Substitutions in a nanobody against an anti-sigma factor antagonist

The target is an anti-sigma factor antagonist from an Actinomycetes bacterium, possibly a single domain of the full protein. Its sequence is: MPEQLLKGGNGRLGSTAQFRIEDESQKGVGALLSAYGELDLHVAPELQDLIDSVADEGVKLIVLDLSEVTFIDSMAFGVLLRAVTRLRRSGGDVRLVVPSPELRRIFEITLLDQFFSLDSTREEAYARAVPSD

The site is a largely helical, hydrophobic surface with adjoining loops and a few polar and charged residues. The binder is a nanobody, which starts as: QVQLQESGGGLEQPGGSLRLSCATSGVLERLILVGWYRQAPGKQRELVATFFSDDEELYADFVEGRFTISRDNAKNTVYLQMNGLRPEDTAVYYCHALFRGGSPKEYYLYWGQGTQVTVSS

Folding the sequences together gives this model.
Amino acid sequence: MPEQLLKGGNGRLGSTAQFRIEDESQKGVGALLSAYGELDLHVAPELQDLIDSVADEGVKLIVLDLSEVTFIDSMAFGVLLRAVTRLRRSGGDVRLVVPSPELRRIFEITLLDQFFSLDSTREEAYARAVPSD
Amino acid sequence: QVQLQESGGGLEQPGGSLRLSCATSGVLERLILVGWYRQAPGKQRELVATFFSDDEELYADFVEGRFTISRDNAKNTVYLQMNGLRPEDTAVYYCHALFRGGSPKEYYLYWGQGTQVTVSS
Repeated sequence: MPEQLLKGGNGRLGSTAQFRIEDESQKGVGALLSAYGELDLHVAPELQDLIDSVADEGVKLIVLDLSEVTFIDSMAFGVLLRAVTRLRRSGGDVRLVVPSPELRRIFEITLLDQFFSLDSTREEAYARAVPSD
Repeated sequence: QVQLQESGGGLEQPGGSLRLSCATSGVLERLILVGWYRQAPGKQRELVATFFSDDEELYADFVEGRFTISRDNAKNTVYLQMNGLRPEDTAVYYCHALFRGGSPKEYYLYWGQGTQVTVSS
């Protein structure tokens, strides 16, 4: 097979998912993680590592902004589930910012919105995630 | 086209057990998740348990360790083992499966016709 076909062969063509971590609150209180593109098996390990690194530093609240995410695959859902479970076990939470009606509907039709904490904006996520004290 | 068929419901006494099955047909290549929800008359649908393709399992809080979701890939079947049944578990139980499409942002949701679980009071 030609070299170009091997790069795009029978595998999924690379999603250009990117991640950004921002410390928008005081150290150890919260973190903002922004994700872009398709969250699939190719990028799920990176997302897992980023969440784990933030959680290992003792962060109790993660706001995961999915505003620019176009697709979530099973592996990425697994990362989200593990993150929520981990943070809630330590008294925290992971809140998902999902302004896209299309993506939010996936959570709704699967009833995953009964488990995951969904918000439409970063501001809503911050207001709901931790008591204001 | 994927079809889902639930079976295994019935009448039980409090503390009893049932095993629900969800047989799937068609190609499971793009399966994102498969799970169970329930609906009692006059109530909203409740997520019961979800099984992701990477073997992660999600359970609703009300399950309290009494139910276990599992799958047999050779039979294309997902199970819900229900132990410690209570009258509050009385509902129609449905399985559903979410698949990715061939194009970005495409998802396909399938669900069955449901199986009745009745736990006497």

Numbering runs sequentially along each chain and follows no antibody scheme. The nanobody's CDR2 loop lies against the target helix spanning S74 to R82, with CDR1 beside it. CDR3 covers target F71, I106, I109 and T110, while framework residues meet target L111, L112 and Q114. Every structure, gain, loss and neutral effect described here is a computational estimate, and none is a measurement.

The first mutant, F52I, scores below the starting design. In CDR2, F52 rests against target F77, L81 and L112, whereas isoleucine reaches only F77 and L81. Backbone hydrogen bonds from binder I32 and S53 to target S74 also disappear, although binder L33 and Y37 gain contacts. The broad ring probably spans this hydrophobic patch better.

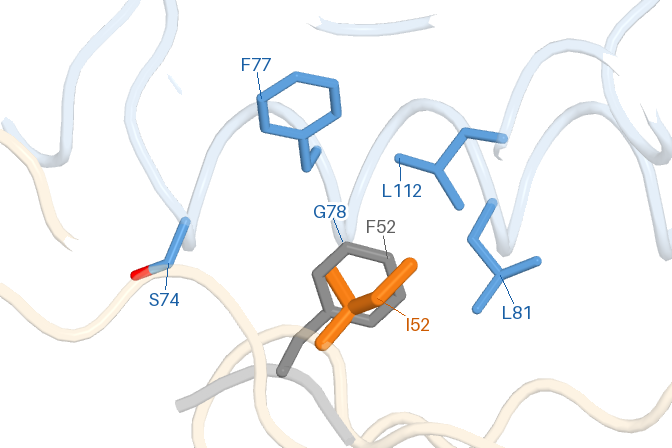
F52I is shown with the old side chain in gray, the new one in orange, and target residues including F77, L81 and L112 in blue. In every panel, a dashed line is a polar contact in that particular model; the text follows the consensus of the predictions, so the two can differ.

Y107F is predicted to weaken binding relative to the start. Either ring at this CDR3 position contacts target F71 and I106, but phenylalanine lacks the hydroxyl that hydrogen bonds to the backbone of target I72. No other contact changes, so that bond is the likely reason.

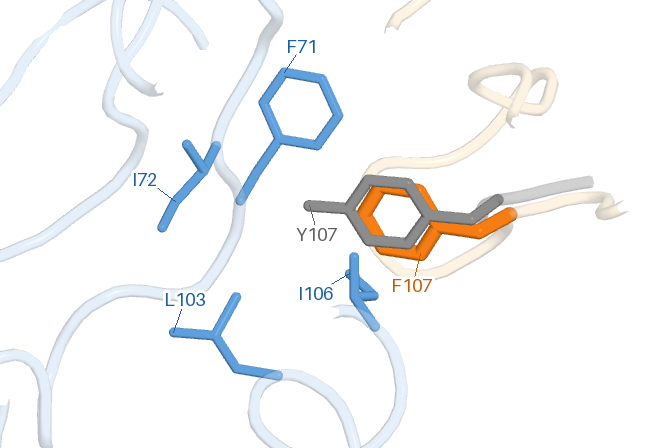
Y107F is shown with target F71, I72 and I106.

T50P brings a large predicted loss. Threonine in CDR2 only grazes target L112, and proline makes fuller contact, but binder I32 and S53 lose their backbone hydrogen bonds to target S74. Proline restricts the backbone and has no amide hydrogen, so it may distort the start of CDR2.

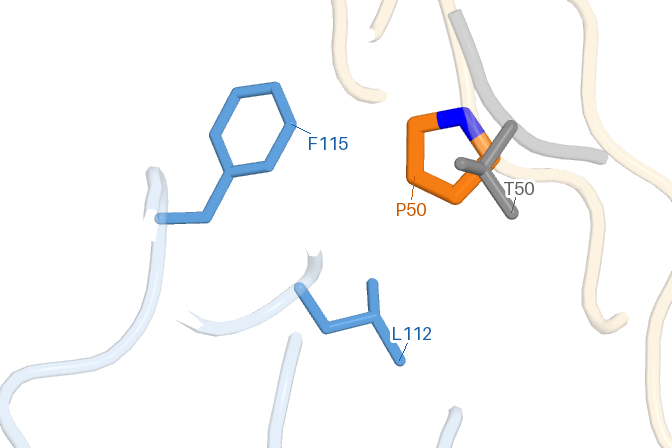
T50P is shown beside target L112 and F115.

With L58V, predicted affinity is much lower than at the start. Both side chains at this CDR2 position touch target L81 and F115, yet binder L47 loses target L112, and I32 and S53 lose their backbone bonds to target S74. The nanobody may have to shift for the shorter valine to reach the same partners.

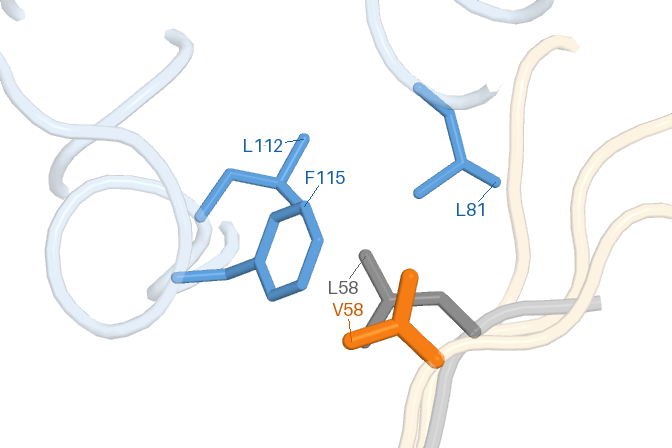
L58V is shown among target L81, L112 and F115.

L98I scores far below the starting design. L98 in CDR3 sits against target T110, but the mutant cannot be placed reliably on the target, leaving no new contacts to inspect. Isoleucine branches closer to the backbone than leucine, which suggests that shape matters here even at equal size.

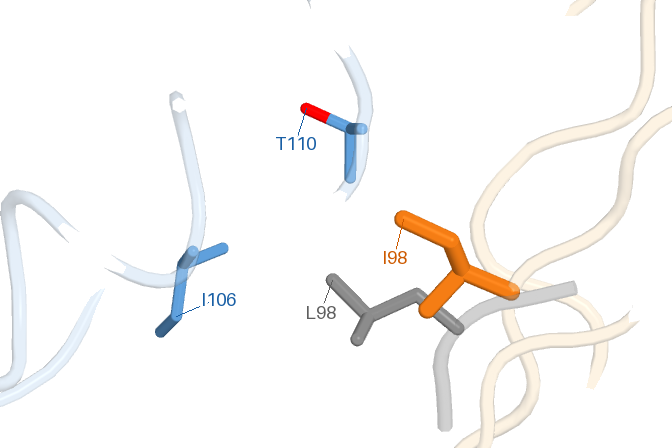
L98I is shown near target I106 and T110.

The modelled interaction gets much weaker with L33F. This CDR1 leucine also touches target T110, and again the mutant has no trustworthy bound arrangement. The larger ring may simply not fit.

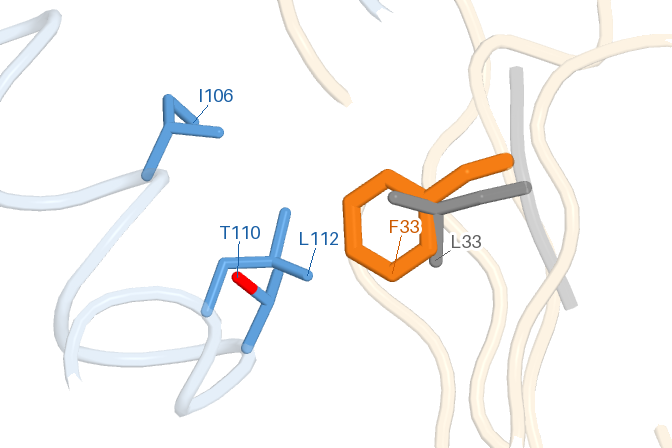
L33F is shown with target I106, T110 and L112.

L109E leaves predicted affinity about the same, and the starting design stays in place. Glutamate keeps this CDR3 position in contact with target I109. Binder Y37 gains a hydrogen bond to the backbone of target T110, while binder I32, R45 and L47 give up contacts, so the changes may cancel.

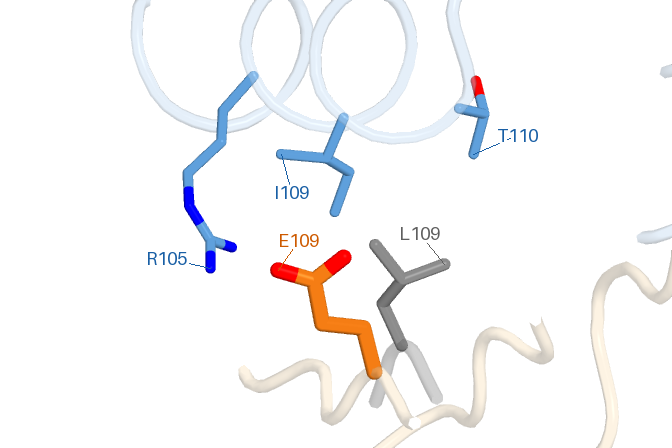
L109E is shown with target R105, I109 and T110.

R100Y is predicted to strengthen binding and becomes the best design so far. The CDR3 arginine touches target F71 but lies near target R12, another positive charge. Tyrosine keeps the F71 contact without the charge, so relief of repulsion is a plausible explanation.

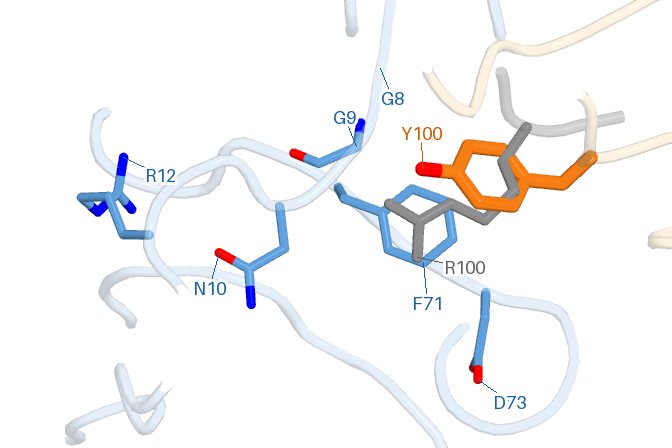
R100Y is shown with target R12, F71 and D73.

Adding L58K causes a large predicted loss against the best design so far. Leucine lies against target L81 and F115, while the lysine mutant yields no dependable model of the complex. Burying a charge there is probably costly. Taken with the valine result, this suggests a need for both reach and hydrophobicity.

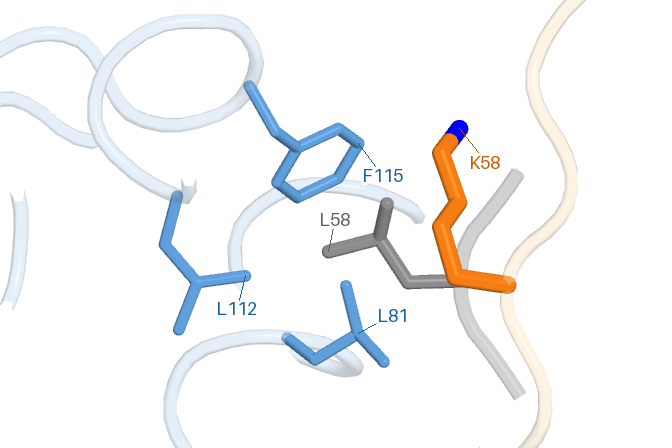
L58K is shown among target L81, L112 and F115.

T50S scores about level with the best design so far and is not kept. Serine, like threonine, only brushes target L112. The methyl group seems dispensable, consistent with proline's penalty arising from the backbone.

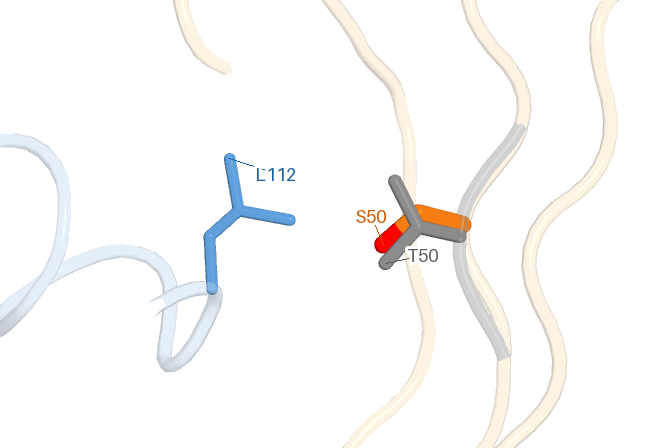
T50S is shown beside target L112.

Y100S makes little predicted difference, so tyrosine stays. Serine still contacts target F71. Because a small neutral residue does about as well as an aromatic one, the earlier gain probably owes more to removing arginine than to adding a ring.

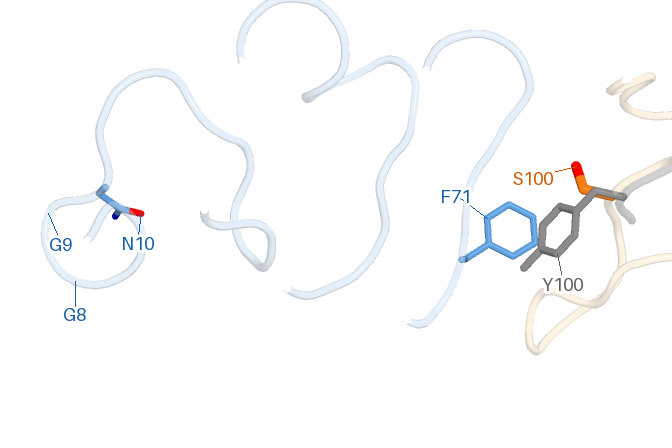
Y100S is shown with target G8, G9, N10 and F71.

With D54S, the modelled interaction gets stronger, and the substitution joins R100Y in the best design so far. The CDR2 aspartate touches target M75 and forms a salt bridge with target R82. Serine gives up the bridge, keeps M75, and settles against target S74, hydrogen bonding to its backbone. That bond may be worth more than the bridge because a charged group pays more to shed its water.

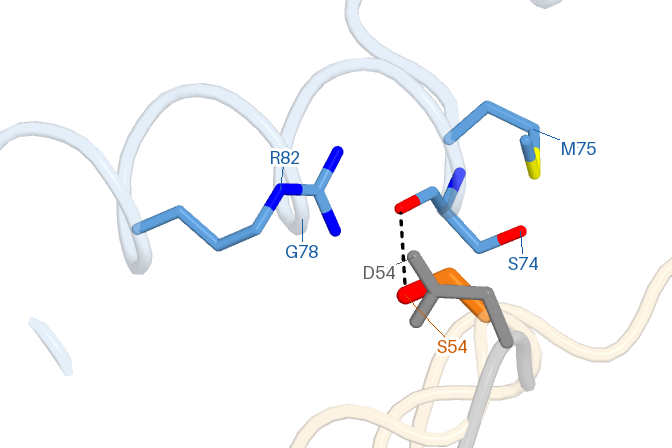
D54S is shown with target S74, M75 and R82.

S53N is neutral in the prediction and is not carried forward. S53 in CDR2 hydrogen bonds to target S74 in the starting design, but by now it only skims that residue. Asparagine does the same, so there appears to be little at stake.

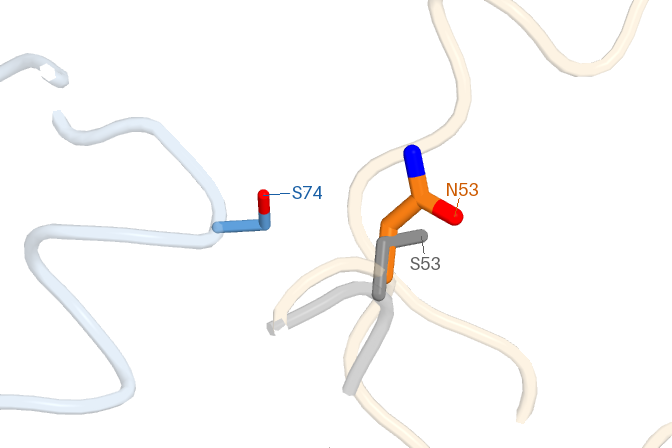
S53N is shown beside target S74.

Y107F, now made on R100Y + D54S, scores below the best design so far. The ring again keeps target F71 and I106 but loses the bond to the I72 backbone. Binder K105 also loses the salt bridge to target E38 and the contact with F71 that it has at this stage. A predicted loss in both backgrounds supports a role for the hydroxyl.

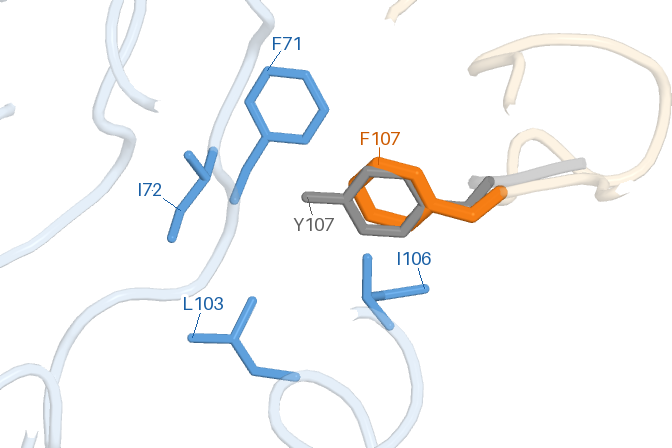
Y107F is shown with target F71, I72, L103 and I106.

L109T leaves the modelled interaction about as strong as before and is not kept. Threonine makes much lighter contact with target I109 than leucine does. Binder H96 picks up I109 and Y37 engages target T110, while binder R45, L47 and L98 lose contacts. As with glutamate, the interface seems able to compensate.

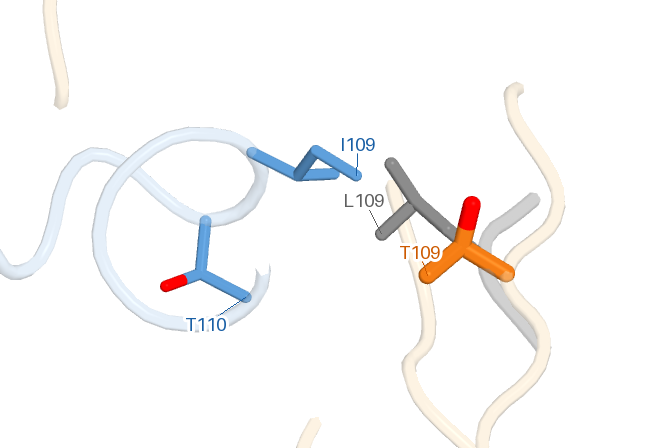
L109T is shown with target I109 and T110.

The best design overall is R100Y + D54S, whose predicted affinity is much higher than that of the start and whose interface is modelled with confidence. Its sequence is: QVQLQESGGGLEQPGGSLRLSCATSGVLERLILVGWYRQAPGKQRELVATFFSSDEELYADFVEGRFTISRDNAKNTVYLQMNGLRPEDTAVYYCHALFYGGSPKEYYLYWGQGTQVTVSS

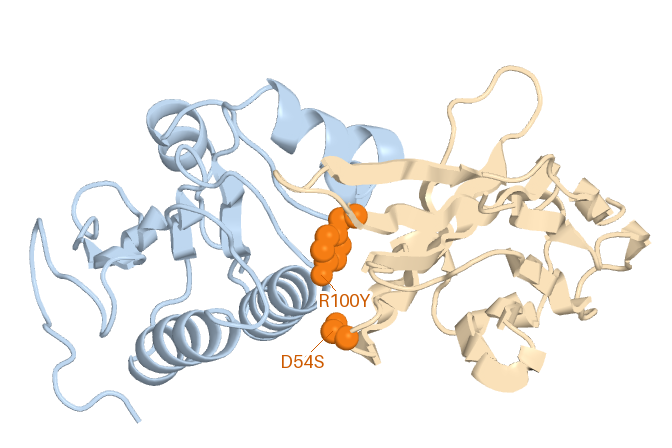
The final complex is shown with the target in pale blue, the nanobody in pale orange, and the R100Y and D54S side chains as orange spheres.

The predictions favor a closely fitted hydrophobic core: binder F52 against target F77, L81 and L112, binder L58 against target L81 and F115, and binder L33 and L98 against target T110. Around that core they favor tyrosine at binder position 107 and serine at 54, each hydrogen bonding to the target backbone, and an uncharged residue at 100. Framework contacts and the salt bridge from binder E56 to target R82 persist, but no substitution tests them directly. Binder positions 53 and 109 tolerate the changes tried, and 50 accepts serine. The predictions argue against proline at 50, a shorter or charged side chain at 58, isoleucine at 52 or 98, a bulky ring at 33, and a positive charge near target R12.